Nanobody variants against the Fulvitalea axinellae tail assembly chaperone

Target, the tail assembly chaperone (possibly one domain of it): MADKTGNKDAEAQEFKVPKACEADVRAWKEKHGKVKYLDMDGKALFFRMPTRQEMAAAENLAEDENGRMDSYKKAEKLFVDCFLGGELTLEQVLDDVEVYMAVTEYCLFRLVERKNVSWGSC

Starting nanobody, numbered sequentially along the chain: QVQLQESGGGLVQTGGSLRLSCKASGRTSDIIAMAWSRQAPGKQREFVASIRWSDGGTYYSGSVKGRFTVSRDNAKETVYLQMNDLKPEDSAVYYCAALVERRVGDLVRLYSYWGRGTQVTVSS

Backbone model:
């Protein structure tokens, strides 16, 4: 496969932390424990896990007075709370709609993900 | 490896309506969201609307909320932008974008793909 982009990720064994981020990631792991990462168009972005209180706060923020959920409000709250840094700044993420869409999807459905093993599908 | 083709642009009078379409082709099974953006001459590209595959959630910029509706054809990899009550300020090239996911274990990689755009011109 002569792919120069991130298409090798389906075959990849291990994510390589960019050299510029190695010290920060080590410090984040020491401070927060589990550090999760997102590769957005070749840019590494790092997140800590949200606390139960942060999850509840994001849920409460997202729910309007009629009980309807604004998933972008939830996603943005989780993003601001959990984003540690990486190859883009918080402002760069917020100012670029394509990055913002990716990061919000990640925060909603990938950062805290239920494992399917307990559901028993074969 | 996703290709996007916008269509439905054209010339319309103020107050009129247009419906844009964007068809995704290629490796479309990993698309997780699609969006519309627009760029007018001399201005930065701006977000218009998006729709998420996972829950059907939609999001609109303030300038189009209430006038534009983004939707998805569940049977096809096609999204639409219904534009009502058009104003001269809506004149722009409208671009479709798709967000594609690749995963291996805990590694999540996201890629954005963009179409070539379709011109919308609203005359006064």
């Amino acid at each position: 496969m002569a792919d120069k982009t991130g298409n090798k990720d389906a075959e990849a064994q291990e994510f390589k932390v960019p050299k510029a981020c190695e010290a920060d990631v080590r410090a984040w792991k020491e401070k927060h424990g589990k550090v999760k990462y997102l590769d957005m168009d070749g840019k590494a972005l790092f997140f800590r896990m949200p606390t139960r209180q942060e999850m509840a706060a994001a849920e409460n923020l997202a729910e309007d007075e009629n009980g309807r959920m604004d998933s972008y409000k939830k996603a943005e709250k989780l993003f601001v709370d959990c984003f540690l840094g990486g190859e883009l700044t918080l402002e760069q993420v917020l100012d670029d709609v394509e990055v913002y869409m990716a990061v919000t999807e990640y925060c909603l459905f990938r950062l805290v993900e239920r494992k399917n093993v307990s559901w028993g599908s074969c | 490896q996703v290709q996007l083709q916008e269509s439905g642009g054209g010339l319309v009078q103020t107050g009129g309506s247009l419906r844009l379409s964007c068809k995704a082709s290629g490796r479309t099974s990993d698309i997780i969201a699609m969006a519309w953006s627009r760029q007018a001459p001399g201005k930065q590209r701006e977000f218009v609307a998006s729709i998420r595959w996972s829950d059907g959630g939609t999001y609109y910029s303030g300038s189009v909320k209430g006038r534009f509706t983004v939707s998805r054809d569940n049977a096809k990899e096609t999204v639409y932008l219904q534009m009502n009550d058009l104003k001269p300020e809506d004149s722009a090239v409208y671009y479709c974008a798709a967000l594609v996911e690749r995963r291996v274990g805990d590694l999540v990689r996201l890629y954005s793909y963009w179409g070539r755009g379709t011109q919308v011109t609203v005359s006064s």

All structures and outcomes here are computed predictions, with no experimental confirmation.

1. R52F/R109E weakened the modelled interaction and left no reliable pose. In CDR2, R52 had formed a salt bridge with target E105, hydrogen-bonded to target S71 and lain against target Y72, L108 and F109. In CDR3, R109 had paired with target D39. Phenylalanine cannot make those polar contacts and glutamate would repel an aspartate, so either replacement could have been responsible.

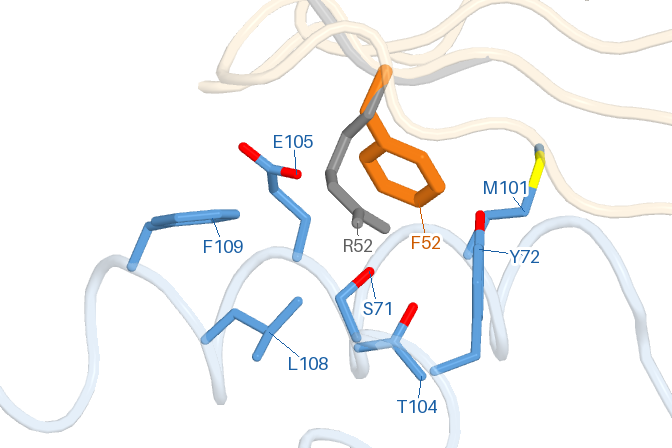
R52F laid onto the parent's pose near target S71, Y72, E105 and F109, with the old side chain gray, the new one orange and target residues blue. These views use one predicted model apiece and draw its polar contacts as dashes; the text counts only contacts that most of the models share.

2. Computed binding went down with D55P/E101L, and the complex could not be placed with confidence. Binder D55 had rested on target F109, and binder E101 had formed a salt bridge with target R110. Leucine has no charge to offer that arginine, while proline may have distorted CDR2.

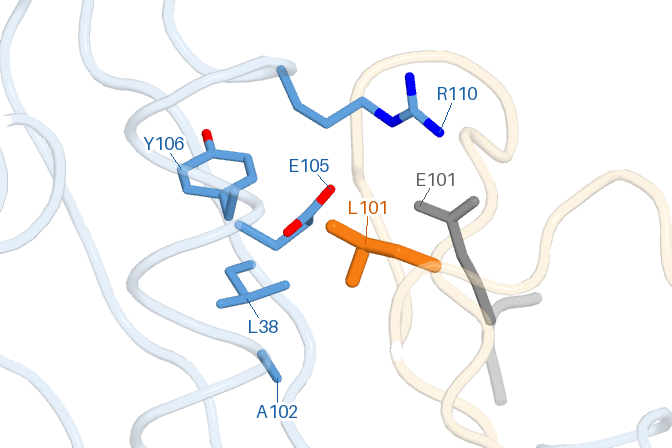
E101L with target A102, E105, Y106 and R110.

3. S54R/E101P was a poorer predicted binder, also without a dependable pose. Binder S54 had touched target F109, where arginine would need much more room. Proline at binder position 101 removed the partner of target R110 and may have constrained CDR3.

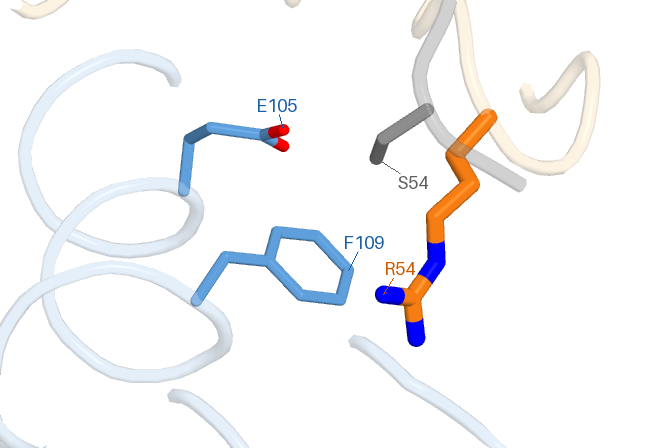
S54R with target E105 and F109.

4. A33V/L107I strengthened the modelled interaction and became the parent sequence. In CDR1, A33 had made no steady contact, whereas V33 reached target E105. In CDR3, I107 lay against target F15 and Y37, as leucine had. The pose shifted: binder R45, F47 and L99 picked up target V97, Y72 and E105 respectively, and binder S54 left target F109. The larger valine may have filled a gap, but neither replacement was tried alone.

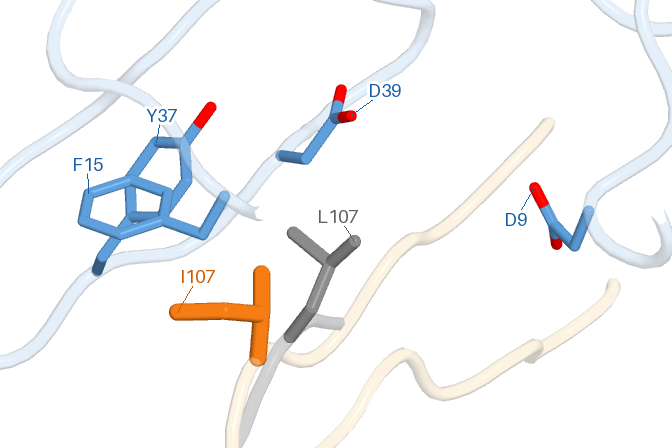
L107I with target F15, Y37 and D39.

5. With R52Y/R102S, computed binding fell sharply and no trustworthy pose emerged. In this parent, binder R52 rested only on target F109, and binder R102 just grazed target D9. Those modest contacts did not explain so large a drop, although a rigid ring may have fitted poorly at position 52.

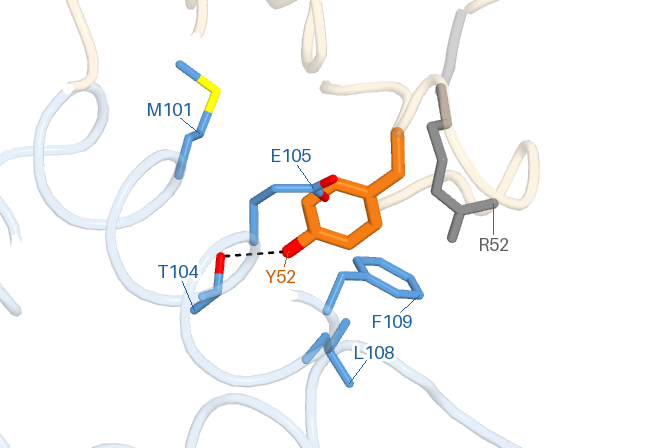
R52Y with target E105, L108 and F109.

6. L99F/I107V left computed binding about level, and the parent sequence was kept. In CDR3, L99 had touched target A102 and E105; F99 kept A102 and traded E105 for target M40 and E98. Binder V107 still met target F15 and Y37. Binder F47 and L110 gained nonpolar contacts, while binder R45 lost one. Both sites appeared to tolerate these hydrophobic substitutes, at least together.

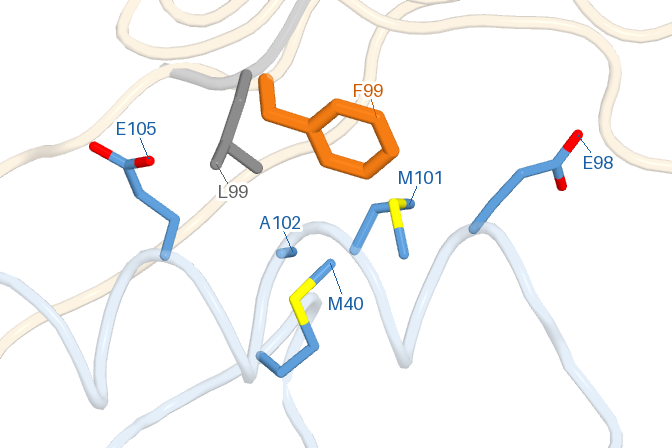
L99F with target M40, E98, A102 and E105.

7. R52W/L110Q was a much poorer predicted binder, with no reliable pose. Binder L110 had nestled against target L38 and A102 while its backbone hydrogen-bonded to the backbones of target D39 and D41. A polar glutamine would suit that nonpolar site badly. Tryptophan also put another large ring at binder position 52, where arginine had met target F109, so the cause remained ambiguous.

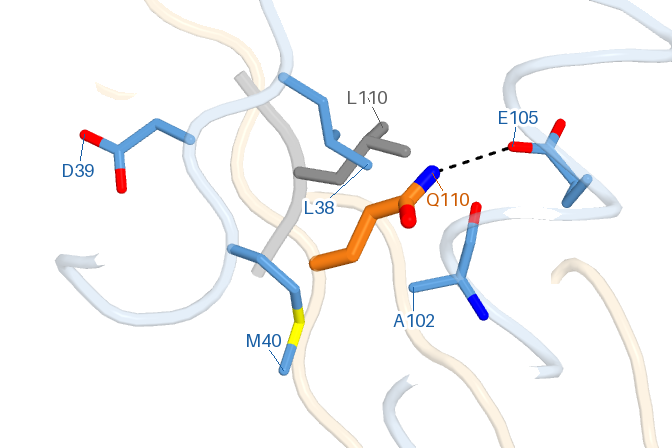
L110Q with target L38, D39, M40 and A102.

8. The modelled interaction became far weaker with V108L/L110A, and the pose was uncertain. Binder V108 had lain against target L38 and Y106, with a backbone hydrogen bond to target D39. Leucine there might have crowded the target strand, while alanine at binder position 110 would be too short to cover target L38 and A102 as leucine had.

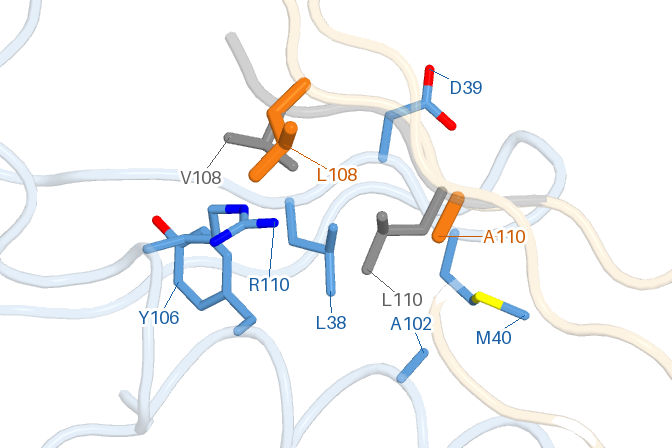
V108L/L110A with target L38, D39, A102 and Y106.

9. R52S/Y111K raised computed binding and was carried forward as the parent sequence. Where binder R52 had rested on target F109, S52 hydrogen-bonded to target E105. Binder S54 also bonded to E105, and both S54 and D55 gained contact with target F109. The contacts that binder R45, F47 and L99 had gained in variant 4 were lost. Binder K111, like the tyrosine before it, only brushed target D41. A small serine may have let CDR2 settle against the target helix, though a contribution from the lysine's charge could not be excluded.

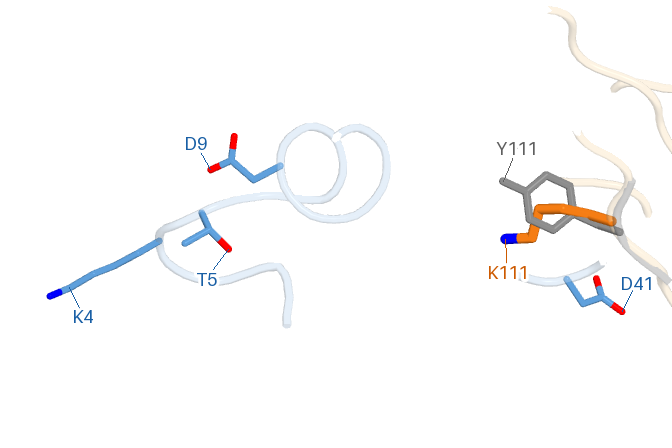
Y111K with target K4, T5, D9 and D41.

10. S50R/V108D greatly weakened the modelled interaction. Binder S50 had hydrogen-bonded to target Y72; R50 instead formed a salt bridge with target E105 and bonded to target T104 and the backbone of target M101. Binder D108 kept the backbone bonds to target Y37 and D39 and still touched target Y106, but lost valine's contacts with target L38 and R110. The pose shifted, separating binder I32, F47 and Y59 from target E105, V97 and Y72 respectively. The new polar bonds probably could not make up for the lost packing.

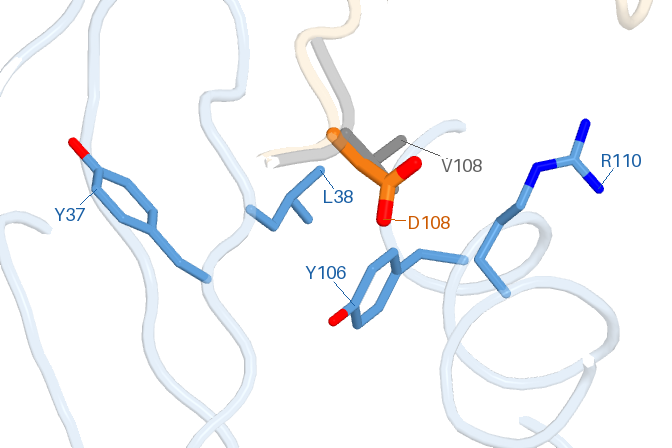
V108D with target Y37, L38, Y106 and R110.

11. Computed binding dropped with I107V/V108L. Binder V107 retained target F15 and Y37. Binder L108 retained target L38, Y106 and R110, but lost the backbone hydrogen bond to target Y37. Since I107V had been tolerated in variant 6, albeit in another context, the leucine was the likelier cause. Valine's branching close to the backbone favors the extended shape needed to pair with a strand.

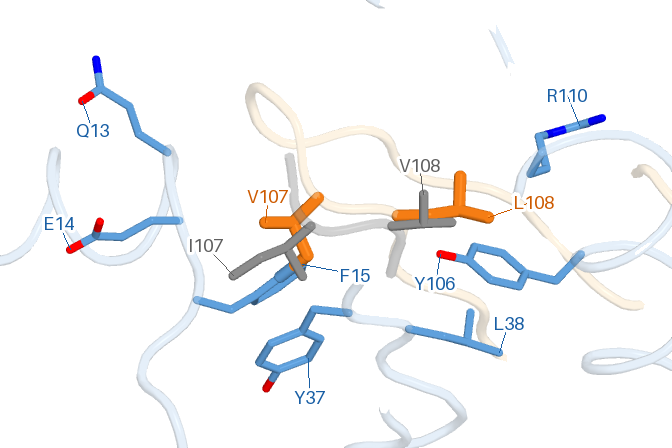
I107V/V108L with target F15, Y37, L38 and Y106.

12. S52R/S112D was a far poorer predicted binder and gave no convincing pose. Restoring arginine at binder position 52 removed the serine that bonded to target E105. Binder S112 had hydrogen-bonded to target D41 through both backbone and side chain, and aspartate there would set two negative charges together. Earlier parents had held a pose with R52, which cast more suspicion on D112.

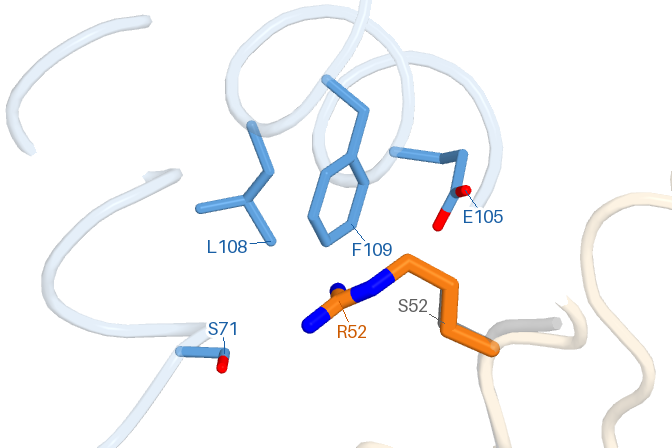
S52R laid onto the parent's pose near target S71, E105, L108 and F109.

13. I107L/V108P sent computed binding down steeply. Binder L107 still met target F15 and Y37, but P108 kept only the backbone bond to target D39, losing the bond to Y37 and all of valine's packing. Proline has no backbone NH to donate, which probably disrupted the strand pairing. The pose shifted, and although a few contacts formed elsewhere, binder S50 lost its bond to target Y72 and binder R103 its salt bridge with target E113.

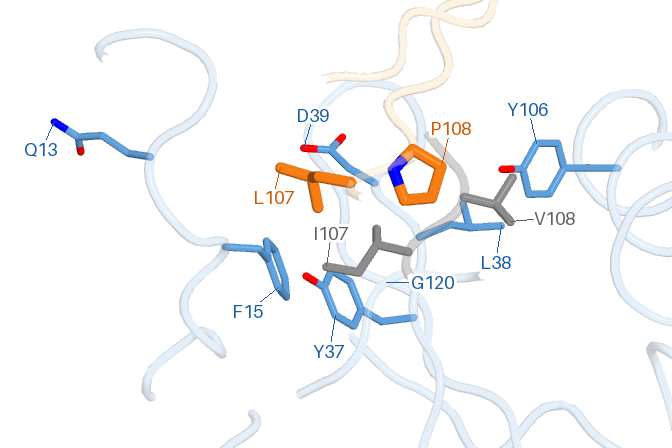
I107L/V108P with target F15, Y37, L38, D39 and Y106.

14. The modelled interaction was much weaker with I32M/V108Y. In CDR1, M32 touched target E105, as isoleucine had. Binder Y108 kept both backbone bonds and added a hydrogen bond to target R110, but lost contact with target L38. Binder S50 also lost its bond to target Y72. The ring may have been too large for valine's site, though the methionine's share was unknown.

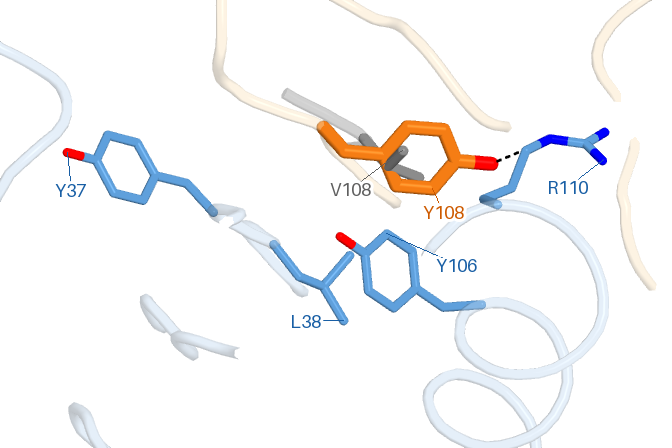
V108Y with target Y37, L38, Y106 and R110.

15. Y59L/E101D lowered computed binding. In CDR2, L59 still touched target Y72, but without an aromatic ring. Binder D101 preserved the salt bridge with target R110 yet no longer lay against it, and binder V108 lost its backbone bond to target Y37. Glutamate's length may therefore have mattered as well as its charge, although the two replacements were not separated.

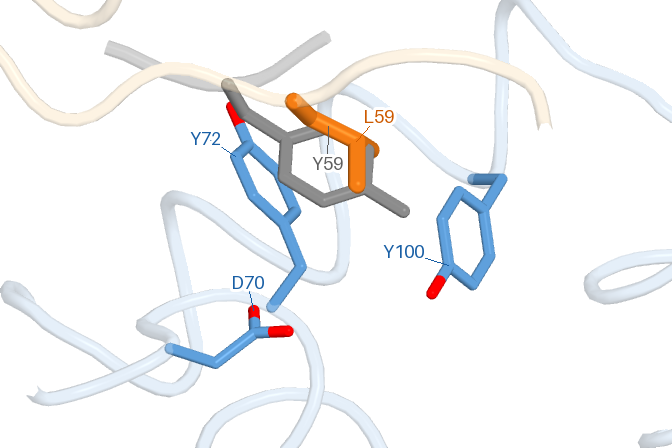
Y59L with target D70, Y72 and Y100.

16. D55Q/R109S made little difference to the modelled interaction and was not carried forward. Binder Q55 rested on target F109, as aspartate had. Binder R109 had formed a salt bridge with target E14 and touched target D39; S109 instead hydrogen-bonded to D39 and touched target F15. Binder R102 took over the bridge to E14, which may have offset the loss.

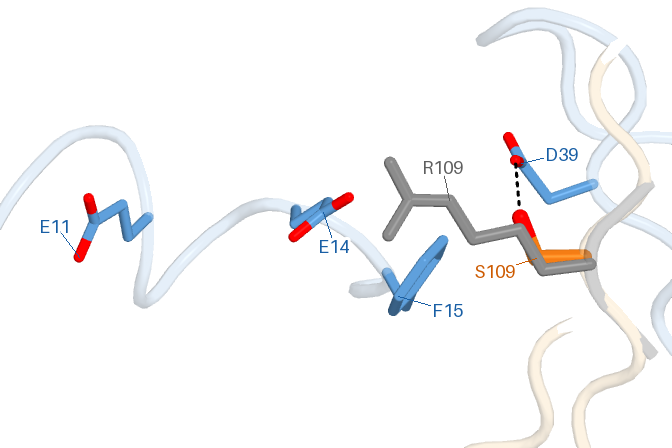
R109S with target E11, E14, F15 and D39.

17. Y59M/R103L was a much poorer predicted binder. Binder M59 kept tyrosine's contact with target Y72 and added target Y100. In CDR3, R103 had formed a salt bridge with target E113 despite lying near the positive target R110, whereas L103 merely grazed R110. Losing that bridge was a plausible cause, as was losing the ring at binder position 59.

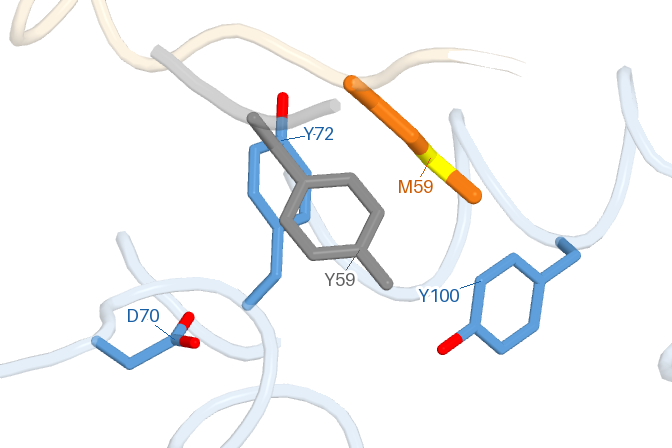
Y59M with target D70, Y72 and Y100.

The best design was variant 9, which carried A33V/R52S/L107I/Y111K. It was a far better predicted binder than the start, with a moderately confident interface.

Final sequence: QVQLQESGGGLVQTGGSLRLSCKASGRTSDIIVMAWSRQAPGKQREFVASISWSDGGTYYSGSVKGRFTVSRDNAKETVYLQMNDLKPEDSAVYYCAALVERRVGDIVRLKSYWGRGTQVTVSS

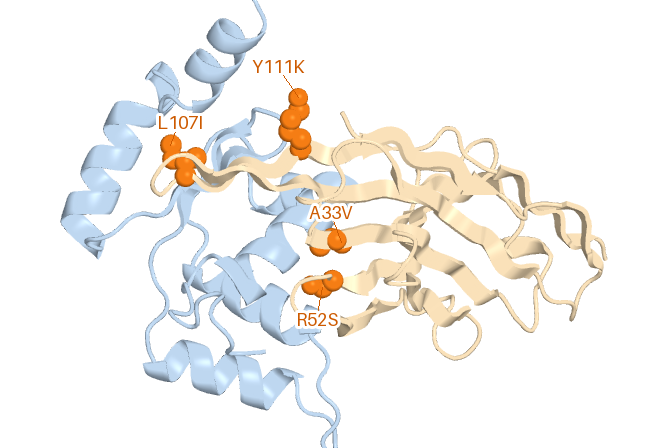
The final complex, with the target pale blue, the binder pale orange and the side chains that differ from the start as orange spheres.

For this target, the predictions favored a CDR3 whose backbone paired with target Y37, D39 and D41 through binder positions 108 and 110. The preferred side chains were a compact valine at 108 against target L38 and Y106, leucine at 110 against target L38 and A102, and an aliphatic residue at 107 against target F15 and Y37. Binder position 99 suited a hydrophobic residue near target M40 and A102. Polar partners flanked this core: binder E101 for target R110, binder R103 for target E113, and binder S112 for target D41.

Along the target helices, the predictions favored small hydroxyl side chains at binder positions 50, 52 and 54, bonding to target Y72 and E105, with binder V33 against E105 and binder Y59 against Y72. They disfavored aromatic rings at binder position 52, larger, charged or proline residues at 108, a small or polar residue at 110, an acid facing target D41, and the loss of E101, R103 or Y59 from the binder. Because every variant changed two positions, each of these preferences remained an inference.